The binder covers a stretch of β-strands and an adjoining loop on a DUF982 domain-containing protein from a Caulobacteraceae bacterium. This surface mixes hydrophobic side chains with many acidic ones. The binder is an 81-residue minibinder of three helices. All structures here are models, and every effect on binding is an estimate that no experiment has tested.

Target sequence: MPIQRAYIALISWIDGDVEDADELRVFAESAESAKTLAREIWLRTKAPLWPTCRITSVEAFPPTRLSSLA

Starting binder: SDLYALLQELISLAREAAKKAKSPEDARKIAEELQEKFERIVREELEEEGEEELSEEDERIIRTLTDHGVLAFLRYYRELQ

Computed backbone of the complex, before any changes:
């Protein structure tokens, strides 16, 4: 099983004049995998309530800054 | 160095600031002020954690958390109207 770690994913989105963002905690193998997973969860849970929304960015990073692990 | 805790601090400050906005023009001015304030808070926290210069990843974290906090302010302001 691939090694997974926690990530904080931040999704920015817009729907007409509404601009907002959501945060999710996800477990993934990498930041790129975390972004993909977070996008899928967000589409499944948020987009039905906001059917015309568009994601403008997805960012992901570990909850602890990597430089502090040295 | 708990980035989640830092994010929650910014969101809490955004919520309180939204209560102070008196008009859309006032909210715009406050949002600009929060942009600068949140950037300083995040940057200072990351600089305090290490003796190293901030990396490109650190700059991305600063921008990302700052932008998220300002968006939270705008959301809370809209909800209060």
């Amino acid at each position: 099983m691939p090694i997974q770690r926690a990530y904080i994913a931040l999704i920015s989105w817009i729907d007409g004049d509404v601009e907002d963002a959501d945060e999710l905690r996800v477990f993934a193998e990498s930041a790129e995998s975390a972004k993909t997973l977070a996008r899928e969860i967000w589409l499944r849970t948020k987009a039905p309530l906001w059917p015309t929304c568009r994601i403008t960015s997805v960012e992901a990073f570990p909850p602890t800054r990597l430089s502090s692990l040295a | 160095s708990d980035l989640y805790a830092l994010l929650q601090e910014l969101i809490s400050l955004a919520r309180e600031a939204a209560k102070k906005a008196k008009s859309p023009e006032d909210a715009r001015k406050i949002a600009e002020e929060l942009q600068e304030k949140f950037e300083r808070i995040v940057r200072e926290e990351l600089e305090e954690e290490g003796e190293e210069e901030l990396s490109e990843e650190d700059e991305r974290i600063i921008r990302t958390l700052t932008d998220h906090g300002v968006l939270a302010f705008l959301r809370y302001y809209r909800e209060l109207q």

At the start, the binder's first helix lies against target I8, E23, F61 and P63, while its third runs across L10, E19 to E23, E59 and F61. Each variant is built on, and compared with, the best design so far, called the incumbent.

How would Y to W at position 4, with G to N at position 50, alter the interaction with the target? It is predicted to strengthen it greatly. Y4, in the first helix, rests only on target I8, whereas W4 also reaches E23, L24 and R25. Loop residue N50 just grazes target R65. The broader indole ring is the likelier cause, though neither change is tried alone. Both carry forward.

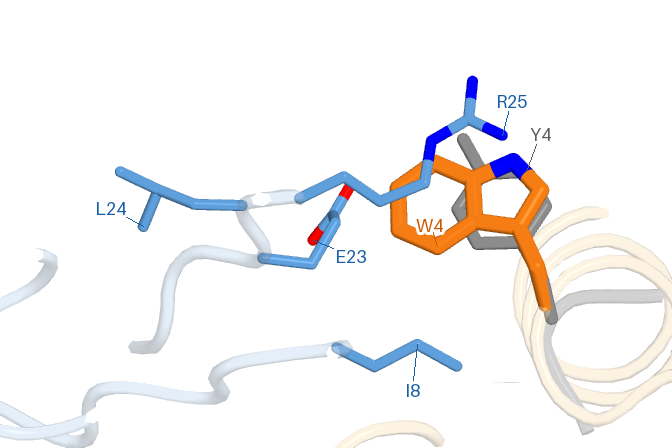
Y to W at binder position 4 beside target I8, E23, L24 and R25, with the old side chain gray, the new one orange and target residues blue. Each close-up shows one of several predicted models, with close polar atoms joined by dashes; the description keeps to bonds found in a majority of the models.

Suppose E to A at position 25 and L to M at position 65 were present. Would this be a poorer binder? Yes, a far poorer one is predicted, with no reliable placement on the target. In the incumbent, binder L65 lies against target F61 and binder E25 has no lasting contact. This pair cannot show which change is responsible, and the incumbent stays.

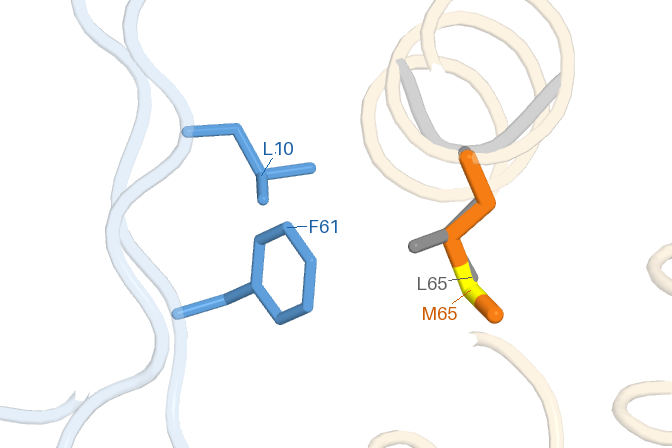
L to M at position 65, overlaid on the incumbent's pose, near target L10 and F61.

Is predicted binding increased, decreased or unchanged by H to T at position 68? Decreased, sharply. H68, in the third helix, sits against target L10, A21, D22 and E23 and hydrogen-bonds to E23. With threonine, no dependable pose emerges. The shorter side chain probably cannot span that patch, and nothing here makes up for it. H68 stays.

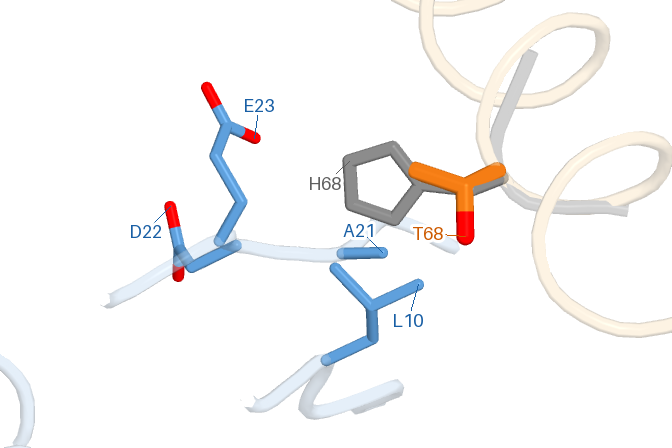
H to T at position 68, overlaid on the incumbent's pose, near target L10, A21, D22 and E23.

What would E to V at position 49, with H to Y at position 68, do to the interaction? It is expected to weaken it greatly, leaving the pose uncertain. Valine cannot form binder E49's salt bridge to target R65, and tyrosine may be too long for the histidine's site. Either could contribute, and both are dropped.

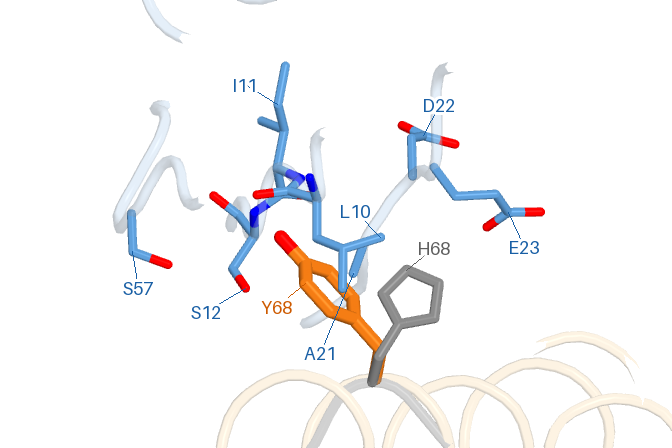
H to Y at position 68, overlaid on the incumbent's pose, near target L10, A21, D22 and E23.

With L to V at position 3 and E to V at position 49, would the binder be poorer? Yes, much poorer in the prediction. L3 lies on target F61 and P63, with a backbone hydrogen bond to P63, while V3 touches only I8. V49 trades the R65 salt bridge for contact with target L66, and binder T64 replaces L65 against F61. Losing the hold near P63 plausibly hurts, but the changes are not separated. Neither is kept.

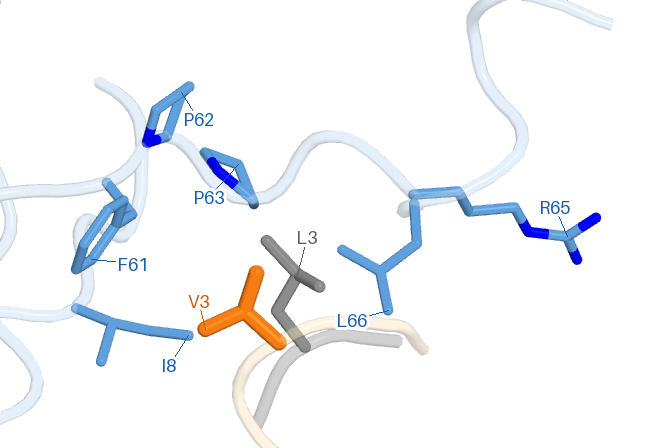
L to V at position 3, with target I8, F61, P63 and R65.

Does L to M at position 65, alone, raise predicted binding, lower it or leave it unchanged? It raises it. Like leucine, M65 rests on target F61, and its flexible, sulfur-bearing chain may fit the ring better. The gain comes although binder E49 loses its bridge to R65 and binder L71 its contact with D20. The earlier setback with M65 therefore points to A25 or to that pairing. M65 joins the incumbent.

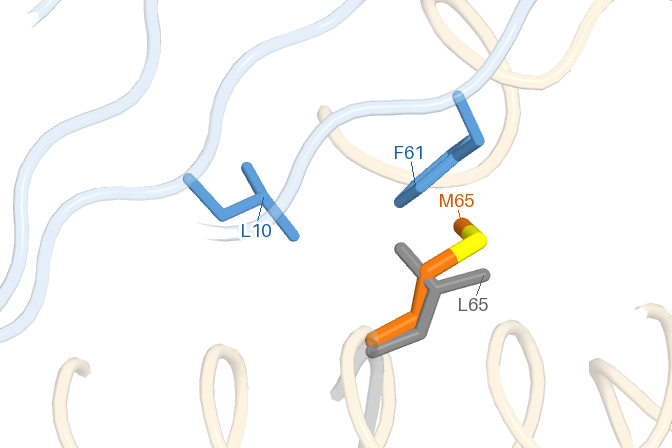
L to M at position 65, with target L10 and F61.

How would E to R at position 49 and L to A at position 71 affect the interaction? They are predicted to weaken it severely, and no convincing pose remains. Binder L71 covers target E19 and A21, which alanine is probably too small to do. E49 only brushes target R65, but arginine there could repel it. The two effects cannot be told apart, and the incumbent holds.

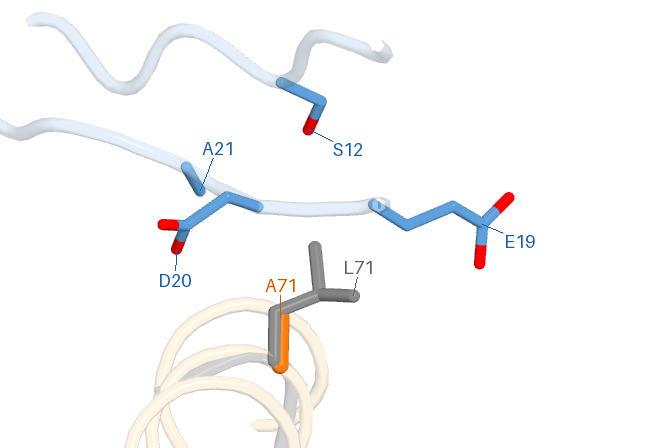
L to A at position 71, overlaid on the incumbent's pose, near target E19, D20 and A21.

Suppose I to M at position 41 and H to T at position 68 were present. Would the binder be poorer? Yes, far poorer by prediction, again without a trustworthy pose. Binder I41 makes no regular target contact, whereas H68 holds L10 and A21 to E23. The result resembles that of T68 alone, so it says little about M41. Both are discarded.

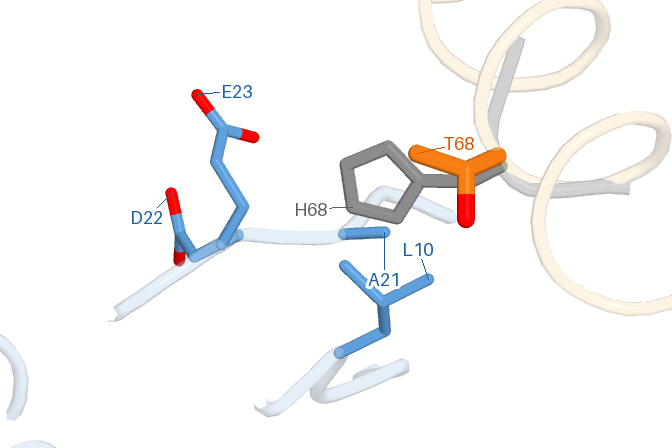
H to T at position 68, overlaid on the incumbent's pose, beside target L10 and A21 to E23.

Is computed binding increased, decreased or unchanged by E to R at position 48 with T to A at position 64? Increased. Position 48 has no stable target contact either way. T64 touches target L10 and E59, and A64 only E59. Binder L71 regains target D20, while binder R60 loses a hydrogen bond to the backbone of target A60. Alanine may favor the helix, and arginine may suit an acidic target, but the contacts do not settle it. Both carry forward.

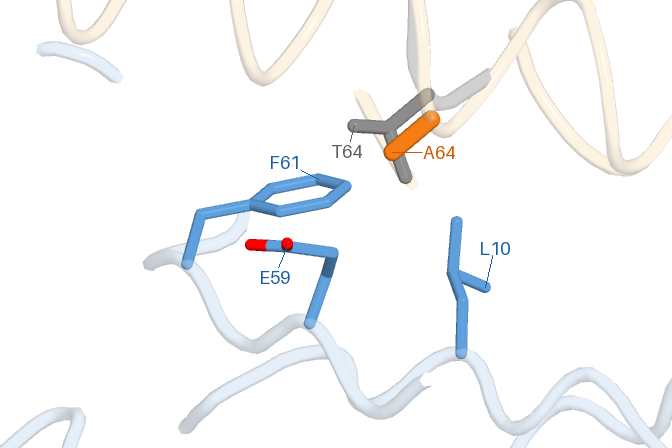
T to A at position 64, with target L10, E59 and F61.

How would E to P at position 36 alter the interaction? It is predicted to make little difference. Neither residue, in the second helix, keeps contact with the target. Proline usually strains a helix, so this tolerance in a model deserves caution. The incumbent stays.

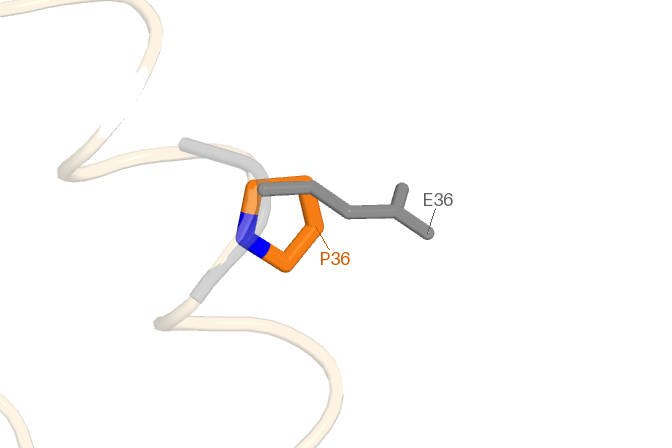
E to P at position 36, with no target residue close enough to draw.

Given D to K at position 67 and F to Y at position 73, would the binder be poorer? No, it is expected to be about as good. D67 has no steady partner, but K67 forms a salt bridge with target E19. Position 73 stays off the interface. Binder L46 picks up target R65 and binder R75 bonds to the A21 backbone, while binder R78 loses its bond to the E19 backbone. These shifts may cancel, and neither change is adopted.

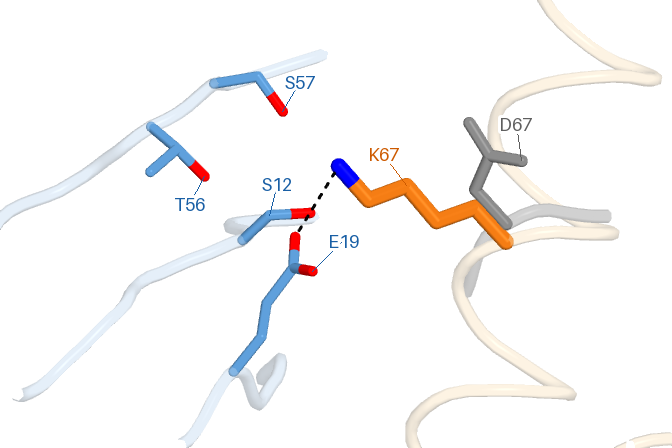
D to K at position 67, with target S12, E19, T56 and S57.

Does predicted binding rise, fall or hold with L to I at position 3 and W to Y at position 4? It falls. I3 keeps leucine's contacts with target F61 and P63 and adds R65. Y4 keeps I8 and gains a backbone bond to P63, but gives up E23, L24 and R25. This fits the idea that tryptophan's breadth matters, though isoleucine may share the blame. L3 and W4 remain.

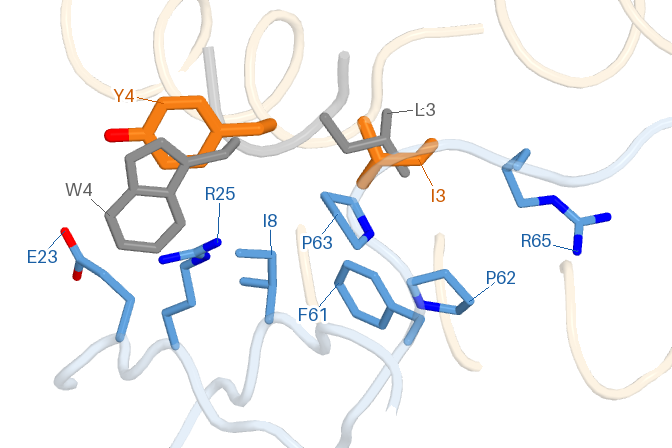
L to I at position 3 and W to Y at position 4, with target I8, E23, R25, F61, P63 and R65.

What would Q to E at position 35 and F to Y at position 73 do to the interaction? They are predicted to weaken it greatly. The binder shifts on the target, yet neither position has lasting contact before or after, so direct contacts offer no explanation. Y73 is tolerated alongside K67, which casts some suspicion on E35. Neither is kept.

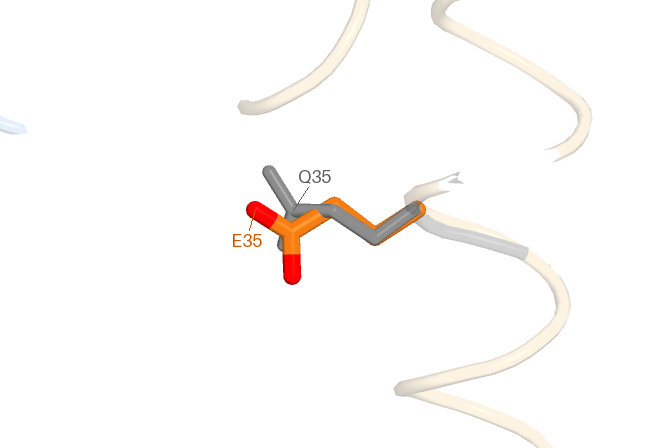
Q to E at position 35, with the incumbent overlaid on the variant's pose and no target residue near enough to draw.

Suppose H to T at position 68 and L to F at position 74 were present. Would the binder be poorer? Yes, a much poorer one is predicted, with no settled pose. Binder L74 is not a regular contact, so the likelier cause is losing histidine's packing and its hydrogen bond to target E23. The incumbent stands.

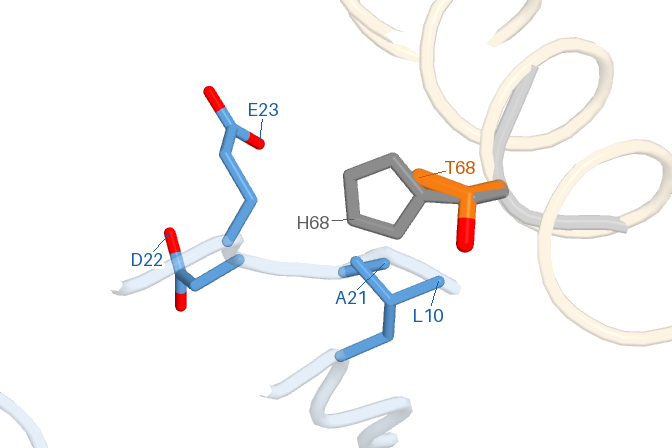
H to T at position 68, overlaid on the incumbent's pose, with target L10, A21, D22 and E23.

Is predicted binding increased, decreased or unchanged by E to G at position 52? Essentially unchanged. This binder loop position engages the target with neither residue, and loops often accommodate glycine. E52 stays.

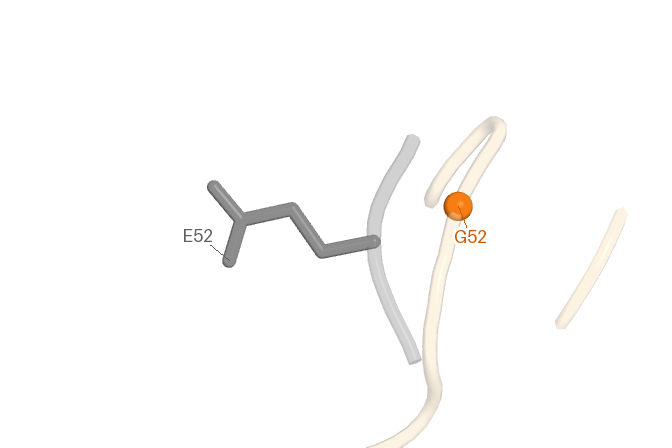
E to G at position 52, with no target residue within drawing range.

How would H to P at position 68 and R to N at position 75 affect the interaction? They are expected to weaken it drastically, and the model finds no reliable pose. Proline removes the ring that meets target E23 and may kink the third helix. Neutral asparagine cannot reproduce binder R75's salt bridge with target D20. Either might suffice, and both are dropped.

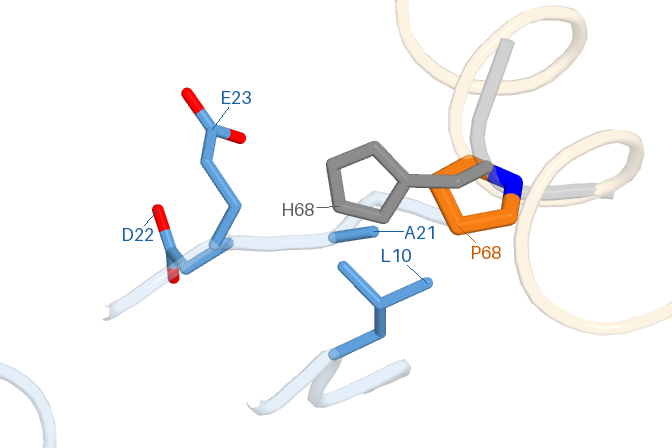
H to P at position 68, overlaid on the incumbent's pose, near target L10, A21, D22 and E23.

With D to K at position 67 and H to T at position 68, would the binder be poorer? No, about as good, by prediction. T68 retains only target A21 of histidine's four partners, and binder R78 loses its bond to the E19 backbone. K67, however, adds a salt bridge to target E19. Every other T68 variant loses its pose, so this bridge may compensate, making histidine valuable but not indispensable. The incumbent stays.

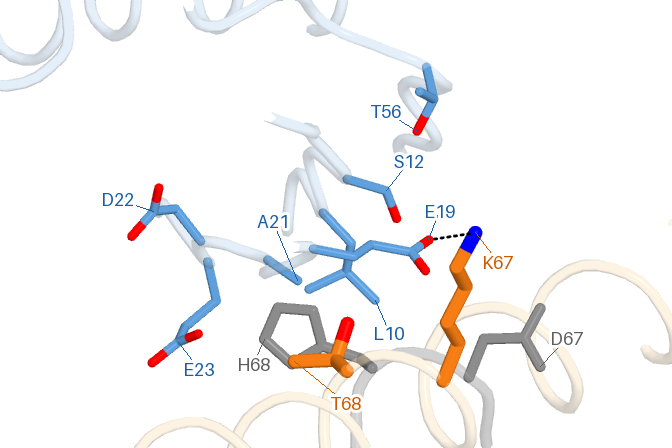
D to K at position 67 and H to T at position 68, with target L10, E19, A21, D22 and E23.

The best design overall carries W4, R48, N50, A64 and M65. It is predicted to bind far better than the starting binder, and its interface is modeled with confidence.

Final binder: SDLWALLQELISLAREAAKKAKSPEDARKIAEELQEKFERIVREELERENEEELSEEDERIIRAMTDHGVLAFLRYYRELQ

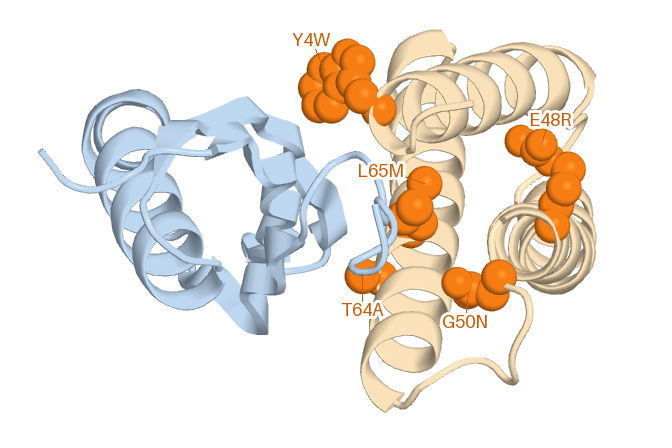
The final complex, with the target pale blue, the binder pale orange and side chains that differ from the start as orange spheres.

Against this target, the predictions favor hydrophobic packing from the first and third helices, supported by positive charge at the acidic strand. In the first helix, that means L3 on target F61 and P63, a broad W4 across I8 and E23 to R25, and L7 on E23. In the third, I61 and M65 cover F61, a small A64 meets E59, H68 packs on L10 and A21 to E23 while hydrogen-bonding to E23, and L71 covers E19 to A21. Binder R75 and R78 pair with target D20, and binder D58 with target R65. A lysine at binder position 67 can engage E19, with no net predicted gain in the pairings tried.

The predictions disfavor replacing H68 without a compensating contact. They also caution against smaller side chains at binder positions 3, 4, 71 and 75, although those results all come from paired changes. Even positions off the interface are not automatically free: changes at 36 and 52 are tolerated, while variants altering 25 or 35 fare badly.